# Substitutions at the interface between an antibody Fv and a PqqD family protein

## The starting design

The starting design is an antibody Fv modelled against a largely helical face of a PqqD family protein from Actinomycetes. Every structure and binding outcome described here comes from prediction, and none from experiment.

Target sequence: MAVRPHSWIQAAVSADGRMELSGAGVQFHCGPVGTAMWIALCQRDWQLDAAAVLLAGYWHIDLANTRADLEIWVTELWDAGLLAYHE

Starting design: VH: EVQLVQSGAEVKKPGSSVKVSCKASGGTFRRYVYSWVRQAPGQGLEWMGGIYPRYGRINYAQKFQGRVTITADESTSTAYMELSSLRSEDTAVYYCARVERIFSYYYLDSWGQGTLVTVSS VL: NFMLTQPHSVSESPGKTVTISCTRSSGSIGFNGIYWYQQRPGSAPTTVIYRDDQRPSGVPDRFSGSIDSSSNSASLTISGLKTEDEADYYCQSYDSSNRTVVFGGGTKLTVL

This is the structural model for those sequences.
Amino acid sequence: MAVRPHSWIQAAVSADGRMELSGAGVQFHCGPVGTAMWIALCQRDWQLDAAAVLLAGYWHIDLANTRADLEIWVTELWDAGLLAYHE
Amino acid sequence: EVQLVQSGAEVKKPGSSVKVSCKASGGTFRRYVYSWVRQAPGQGLEWMGGIYPRYGRINYAQKFQGRVTITADESTSTAYMELSSLRSEDTAVYYCARVERIFSYYYLDSWGQGTLVTVSS
Amino acid sequence: NFMLTQPHSVSESPGKTVTISCTRSSGSIGFNGIYWYQQRPGSAPTTVIYRDDQRPSGVPDRFSGSIDSSSNSASLTISGLKTEDEADYYCQSYDSSNRTVVFGGGTKLTVL
């Protein structure tokens, strides 16, 4: 069982790195940092530890702080109704 | 509707401490960030720090590191800011403010009424 | 790690349009989002613009926000000025690298 976006979520990333997530009457907006975390999660199959390693390398910050930021990010997405449990 | 109700005005001597409370109603307390912002007379807004009770995350502005302590009590839905070693330049109105999200655009969407702290000799 | 610089004051006549600037010292202006607050004397601030250009419910459409990448600045524009718009205005952003909130110095708007 894993936490992933609903299959009906559409992501639109603007040239400046801002992102809109939409579907089923939900709209969610974020800046480039949120976009980077979304992309890292997608690239690592929504495995938080693996996504944190990826981002810590790109951002040159320590892994523990990166992991905490990703947990907060996932919680923001969950609370907005964008995530679900999947098999 | 969310309301943030702060404790009353205080008069303090230099070298003492002050602890201001911010009681939240509406919504689930632990799911929000509570920031503290002060404003000296005739001056601008100055962020002091904030707490995210759900994660126990606390961040302080560098200027206040070592003098400010921010805490939260989930059982009373109350955030606290304590500023120690008070000086006359700490005379200000202290606001608490609520933040719904950190990374999806951070803004202070609800403000308390403010607490005047006067530091005089 | 960055500063937001605003003019100290601006003034304009009722019915006219005013623009308040907010310039970011380092890093891109839109990177962390720009927020605008109105503060009338003796009152707590209230949000008039979030996410660069969005209005909260209840804020008149004569308030608008914009980003200009070439000058690395954001702007709050108030058209059809009313005497009730006389207030202090602050821009704000979030420094995610240092996990800190950054305010501009504030702009006093006088409606003559």

Residues are numbered sequentially along each chain, not by an antibody scheme. At the centre, heavy-chain Phe103 of CDR-H3 rests against target Val33, Met37, Asp69, Ile72 and Trp73, while the loop's backbone hydrogen-bonds to target Glu76. CDR-H2 gathers around target Ile72, and the light chain reaches from target Arg18 and His29 across to Asp69. Each variant is built on, and compared with, the best design so far, called the baseline.

## CDR-H2 and the helix bearing target Ile72

The first variant carries heavy-chain p.Tyr55Phe, replacing a tyrosine that touches target Ile72 and hydrogen-bonds to Thr75. It is predicted to bind better and becomes the baseline. The phenylalanine lies along target Glu71, Ile72 and Thr75, suggesting that ring packing matters more here than the hydroxyl. Light-chain Asp53 also gains a salt bridge to target Arg18.

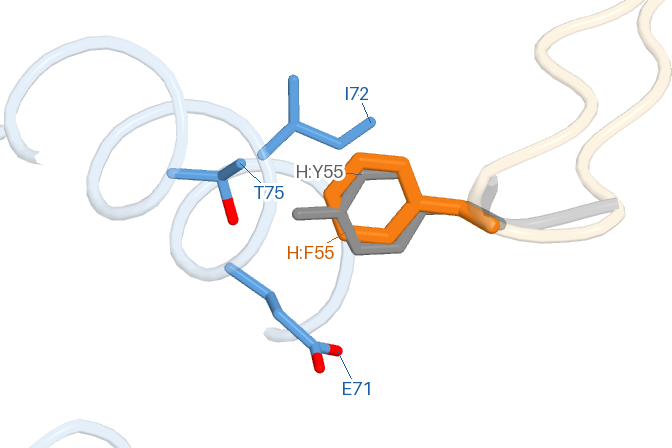
Heavy-chain p.Tyr55Phe, with the old side chain gray, the new one orange, and target Glu71, Ile72 and Thr75 blue. These views use one predicted model apiece and draw its polar contacts as dashes; the text follows the consensus of the predictions, so the two can differ.

Heavy-chain p.Arg57His, p.Ile102Tyr and p.Tyr105Gln alter, respectively, a salt bridge to target Asp69 and contacts with Ile72 and His29. The predicted loss is large. No reliable pose emerges, so the three effects cannot be separated.

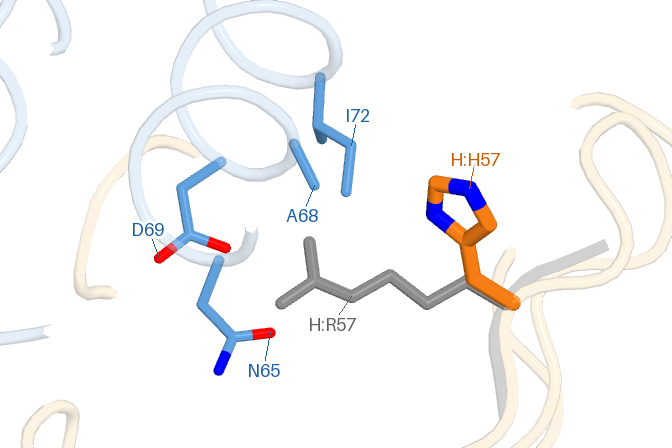
Heavy-chain p.Arg57His, overlaid on the baseline pose near target Asp69 and Ile72.

## CDR-H3 and the light chain along the target strand

Heavy-chain p.Ser104Phe replaces a serine touching target Phe28 and Glu76, while light-chain p.Phe31Leu and p.Asp52Glu change the partners of target Pro32, Val33 and Arg18. The modelled interaction gets much weaker, and the Fv's placement is too uncertain to show why.

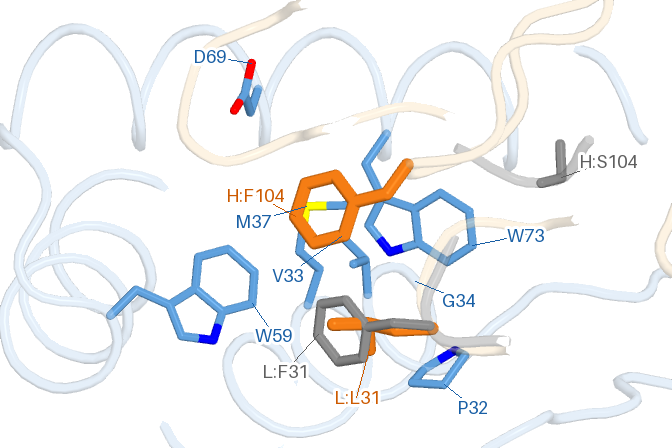
Heavy-chain p.Ser104Phe and light-chain p.Phe31Leu, overlaid on the baseline pose near target Pro32, Val33 and Trp73.

Heavy-chain p.Ser104Asp and light-chain p.Phe31Ile revisit two of those sites, joined by light-chain p.Ser96Asp at a serine that grazes target Val33 and Asp69. The result is a predicted gain, and all three are carried forward. In a shifted pose, heavy-chain Asp104 and light-chain Asp96 hydrogen-bond to the backbone of target His29 and Val33, respectively, and light-chain Ile31 meets target Asp16 and Pro32. Carboxylates are good acceptors for backbone amides, which may outweigh the loss of both salt bridges to target Arg18, although no substitution can be credited alone.

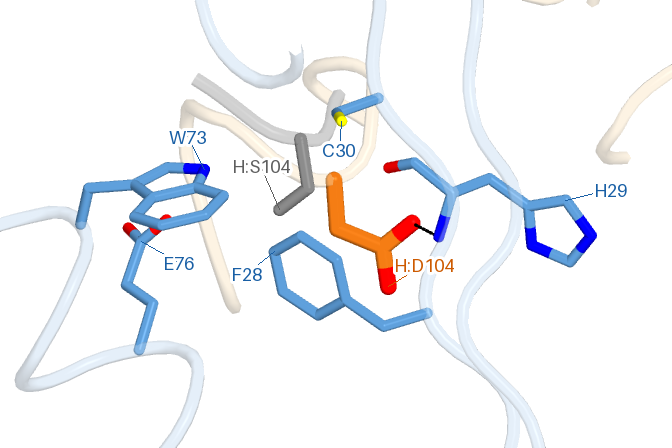
Heavy-chain p.Ser104Asp beside target Phe28, His29 and Glu76.

Heavy-chain p.Arg54Thr, p.Asp104Leu and p.Tyr105Asn replace residues bonded to target Asp79 and to the backbone of His29 and Cys30. This variant is a far poorer predicted binder, with no dependable pose. Losing several polar anchors together is a possible cause.

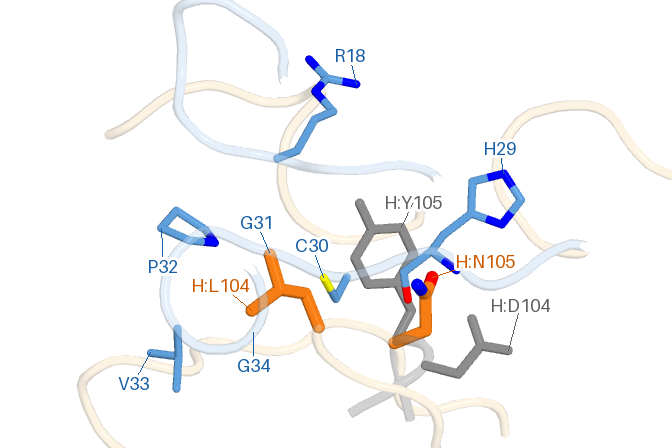
Heavy-chain p.Asp104Leu and p.Tyr105Asn, overlaid on the baseline pose near target His29 and Cys30.

## The acidic helix and the hydrophobic centre

Heavy-chain p.Arg57Asp reverses the charge of a residue that pairs with target Asp69 and leans on Ile72. Predicted binding is much worse. The aspartate only brushes Ile72, the salt bridge is gone, and heavy-chain Ile102 loses its backbone bond to target Glu76. A short, negative side chain probably suits this acidic helix poorly.

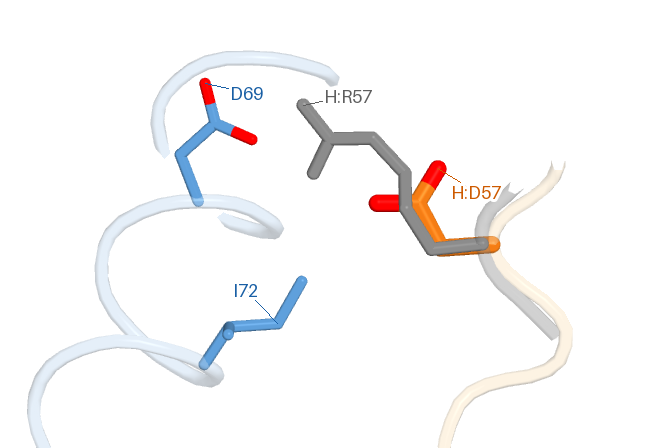
Heavy-chain p.Arg57Asp beside target Asp69 and Ile72.

Heavy-chain p.Tyr52Asn and p.Phe55Leu remove two rings from target Ile72, and light-chain p.Arg99Asn removes a salt bridge to target Asp69. A large predicted loss follows. Without a trustworthy pose, reduced packing and charge pairing remain only plausible explanations.

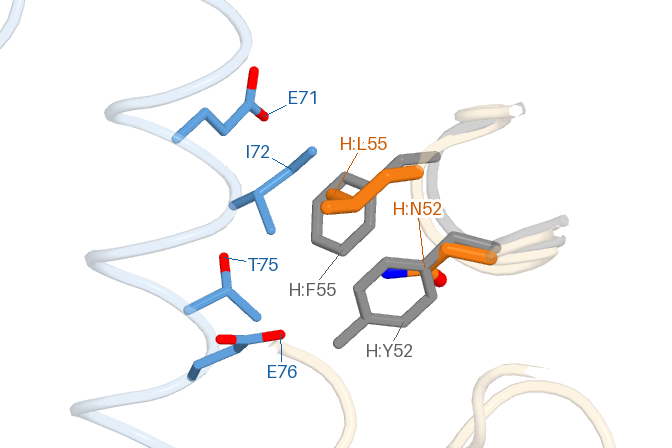
Heavy-chain p.Phe55Leu and p.Tyr52Asn, overlaid on the baseline pose near target Ile72, Thr75 and Glu76.

Heavy-chain p.Phe103Ser replaces the ring lodged among target Met37, Asp69, Ile72 and Trp73. The modelled interaction becomes far weaker. Serine touches target Phe28 and Trp73 and adds a hydrogen bond to Glu76, but gives up Met37, Asp69 and Ile72. The bonds to the backbone of target His29 and Val33 also disappear. A small polar group apparently cannot stand in for a ring that covers this hydrophobic patch.

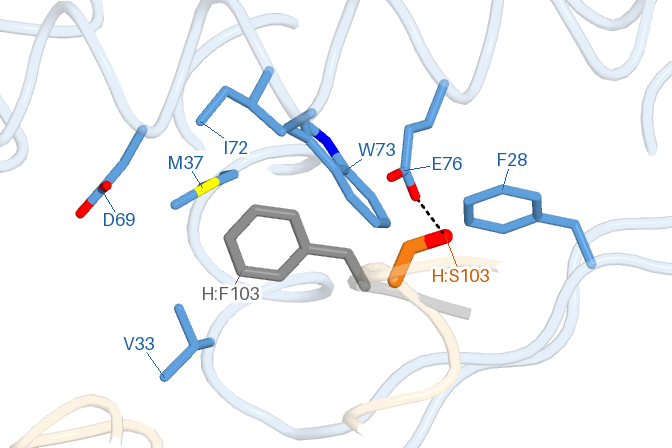
Heavy-chain p.Phe103Ser among target Met37, Ile72, Trp73 and Glu76.

Heavy-chain p.Phe55Arg changes the ring on target Ile72, while light-chain p.Arg51Leu and p.Arg99Leu replace arginines bonded to target His29 and Asp69. The variant is predicted to bind much worse and has no settled placement. Leucine side chains can make neither bond, which may contribute.

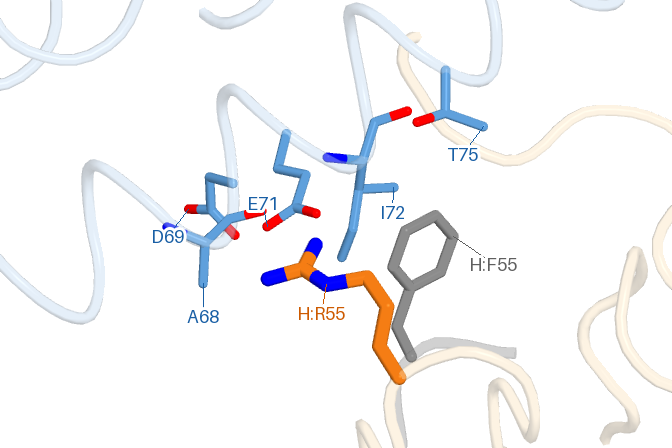
Heavy-chain p.Phe55Arg, overlaid on the baseline pose near target Glu71, Ile72 and Thr75.

Heavy-chain p.Arg101Lys and p.Phe103Leu alter an arginine touching target Phe28, Glu76 and Ala80, and the central ring. They come with light-chain p.Ile31Trp, at the contact with target Asp16 and Pro32. The predicted loss is large, and the geometry is too doubtful to assign a cause.

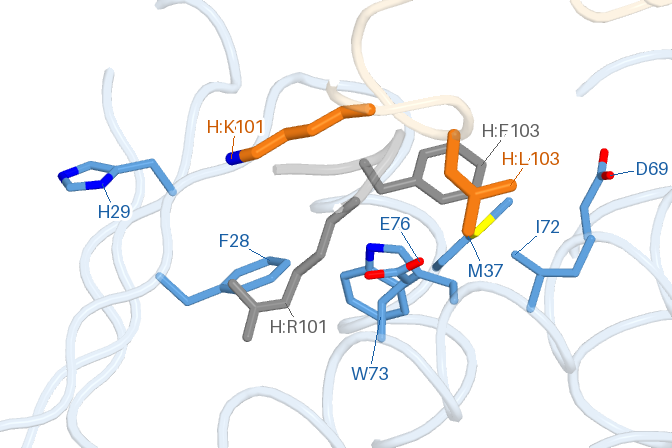
Heavy-chain p.Phe103Leu and p.Arg101Lys with target Phe28, Met37, Trp73 and Glu76.

## The CDR-H3 tip and the light-chain rim

Heavy-chain p.Asp104Tyr replaces the aspartate at target Phe28 and His29. Alongside it, light-chain p.Ile31Leu changes the contact with target Asp16 and Pro32, and light-chain p.Asn32Met a residue skimming target Gly31 and Pro32. This is a better predicted binder and becomes the baseline. The tyrosine lies against target Phe28 and His29, its backbone bonded to Glu76; the leucine meets target Arg18 and Pro32, and the methionine hardly engages. Heavy-chain Arg101 takes over pairing with target Asp79 from heavy-chain Arg31 and Arg54. Broader packing on the strand may help, but the substitutions are not tested separately.

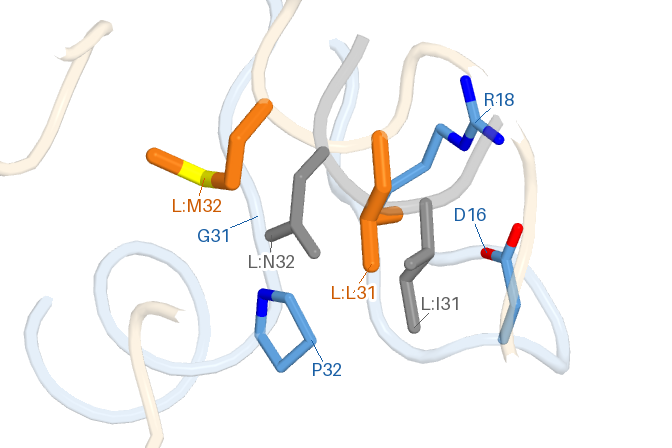
Light-chain p.Ile31Leu and p.Asn32Met beside target Asp16, Arg18, Gly31 and Pro32.

Heavy-chain p.Arg101Phe and light-chain p.Arg99Ile replace the arginines paired with target Asp79 and Asp69, and light-chain p.Ser97Tyr enlarges a residue at the fringe of target Val33. Modelled binding is far weaker, with no credible pose. The loss of two positive charges facing an acidic helix is a likely factor.

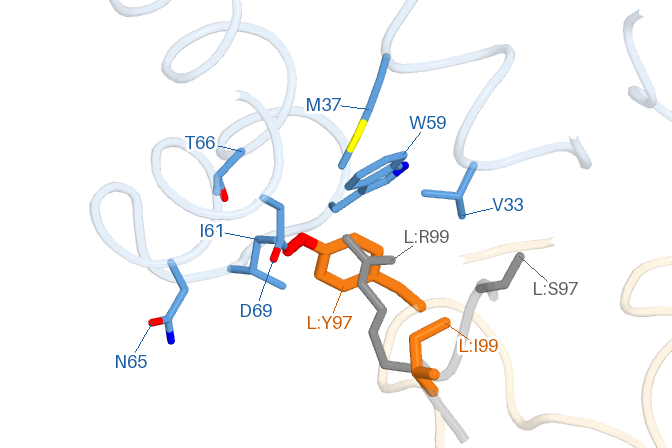
Light-chain p.Arg99Ile and p.Ser97Tyr with target Val33, Trp59 and Asp69.

Heavy-chain p.Tyr104Asn removes the ring on target Phe28 and His29. It is combined with light-chain p.Gly30Ala, marginal to target Arg18, and light-chain p.Arg99Lys, at target Trp59 and Asp69. The variant is predicted to bind far worse. The Fv sits differently, with the asparagine at target Trp78 and Tyr85, the lysine at Asp79, and the alanine without a stable partner. These contacts probably reflect loss of the original fit.

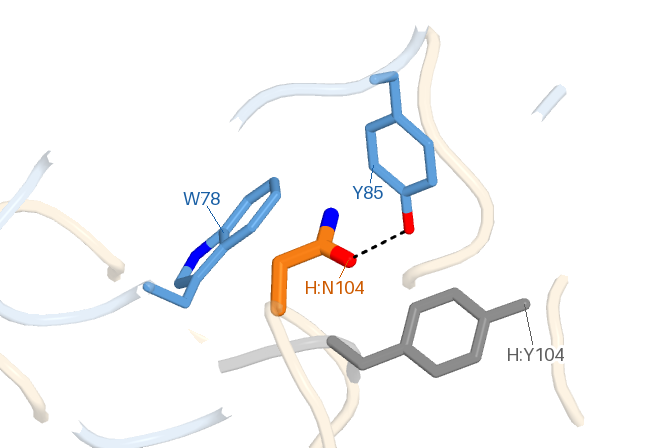
Heavy-chain p.Tyr104Asn near target Trp78 and Tyr85, with the baseline overlaid on the new pose.

Heavy-chain p.Ile102Lys and light-chain p.Asp96Leu and p.Arg99Lys change residues that contact target Ile72, bond to the Val33 backbone and pair with Asp69, respectively. The outcome is a large predicted loss. The pose shifts, and although light-chain Lys99 keeps the salt bridge, heavy-chain Lys102 leaves target Ile72, and light-chain Leu96 touches target Val33 and Trp59 without a hydrogen bond. Heavy-chain Arg57 also loses its salt bridge, so several losses may add up.

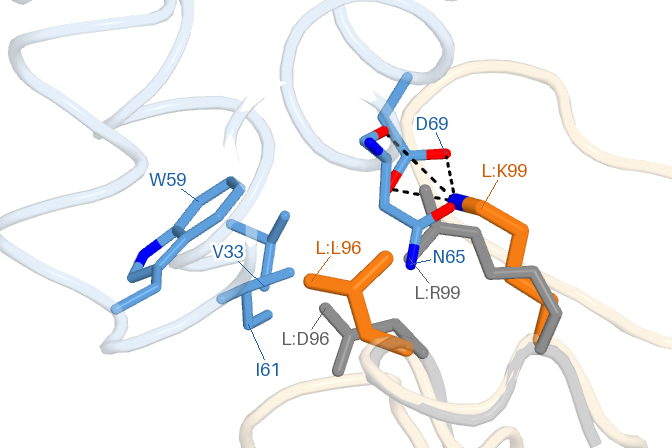
Light-chain p.Asp96Leu and p.Arg99Lys near target Val33, Trp59 and Asp69, with the baseline overlaid on the new pose.

## Heavy-chain Arg57 and CDR-L1

Heavy-chain p.Phe55Tyr and light-chain p.Leu31Phe restore starting residues beside target Ile72 and Pro32. With them, heavy-chain p.Arg57His replaces an arginine that spans target Asn65, Ala68 and Ile72 and pairs with Asp69. The modelled interaction weakens sharply, and no clear pose is available to explain it.

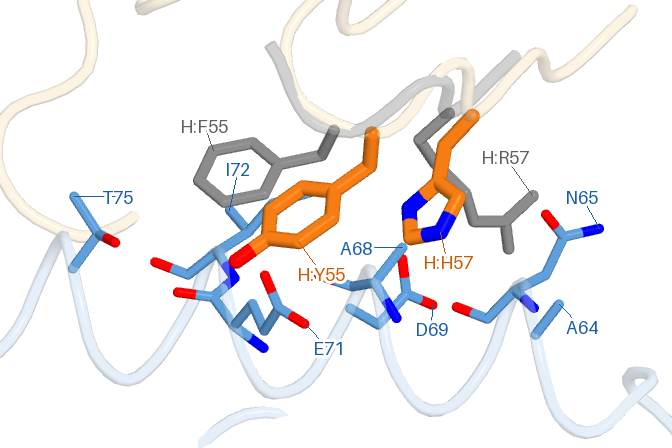
Heavy-chain p.Phe55Tyr and p.Arg57His, overlaid on the baseline pose near target Asp69, Ile72 and Thr75.

Heavy-chain p.Arg57Tyr and p.Arg101Lys alter the partners of target Asp69 and Asp79, while light-chain p.Gly30Asp changes a glycine just within reach of target Arg18. The variant is a much poorer predicted binder, and its placement is unresolved. Tyrosine's inability to form a salt bridge may be part of the reason.

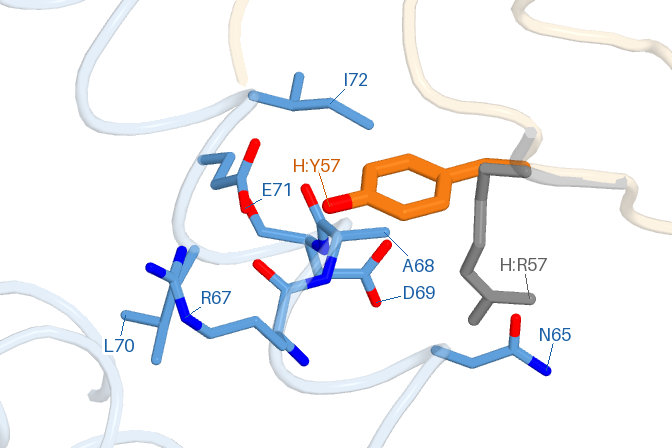
Heavy-chain p.Arg57Tyr, overlaid on the baseline pose near target Asn65, Asp69 and Ile72.

Heavy-chain p.Arg57His and p.Arg101Gly replace the same two arginines, and light-chain p.Leu31Arg changes the leucine on target Arg18 and Pro32. Predicted binding is again far worse, without a reliable pose. Lost salt bridges and a positive charge near target Arg18 could both contribute.

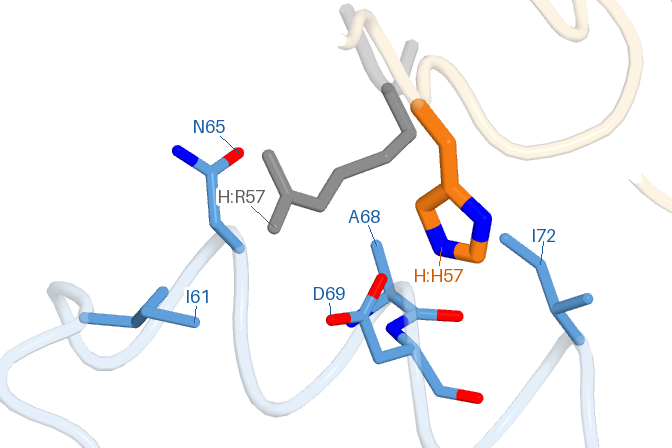
Heavy-chain p.Arg57His, overlaid on the baseline pose near target Asn65, Ala68 and Asp69.

## The interface as a whole

The best design carries heavy-chain p.Tyr55Phe and p.Ser104Tyr with light-chain p.Phe31Leu, p.Asn32Met and p.Ser96Asp. It is predicted to bind far better than the start, and its interface is modelled with confidence.

Final design: VH: EVQLVQSGAEVKKPGSSVKVSCKASGGTFRRYVYSWVRQAPGQGLEWMGGIYPRFGRINYAQKFQGRVTITADESTSTAYMELSSLRSEDTAVYYCARVERIFYYYYLDSWGQGTLVTVSS VL: NFMLTQPHSVSESPGKTVTISCTRSSGSIGLMGIYWYQQRPGSAPTTVIYRDDQRPSGVPDRFSGSIDSSSNSASLTISGLKTEDEADYYCQSYDDSNRTVVFGGGTKLTVL

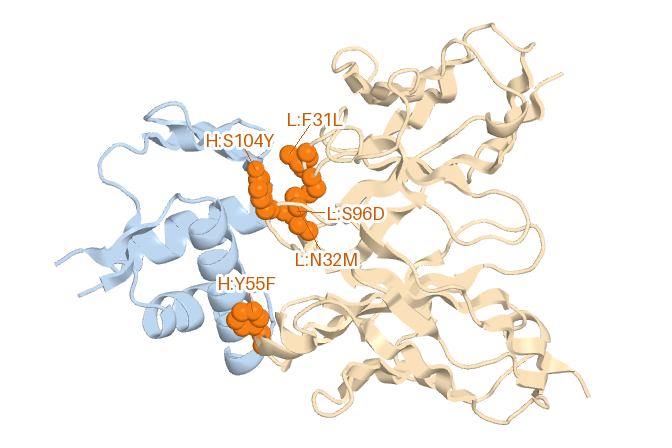
The final complex, with the target pale blue, the binder pale orange and side chains that differ from the start as orange spheres.

The predictions favor a hydrophobic centre flanked by positive charge. Single substitutions give the clearest evidence, all in the heavy chain: phenylalanine over serine at 103, against target Met37, Ile72 and Trp73; phenylalanine over tyrosine at 55; and arginine over aspartate at 57, facing target Asp69.

Combined substitutions lend more tentative support to heavy-chain Tyr52 and Ile102 on target Ile72, and to heavy-chain Arg101 and light-chain Arg99 opposite target Asp79 and Asp69. They also point to light-chain Asp96 as an acceptor for the target Val33 backbone, and to an aliphatic residue at light-chain 31 against target Pro32. Heavy-chain 104 seems to depend on context, since aspartate and tyrosine accompany predicted gains while phenylalanine, leucine and asparagine accompany losses. The predictions disfavor shrinking the central ring, stripping hydrophobic cover from target Ile72, and removing or reversing the positive charges that face the acidic helix.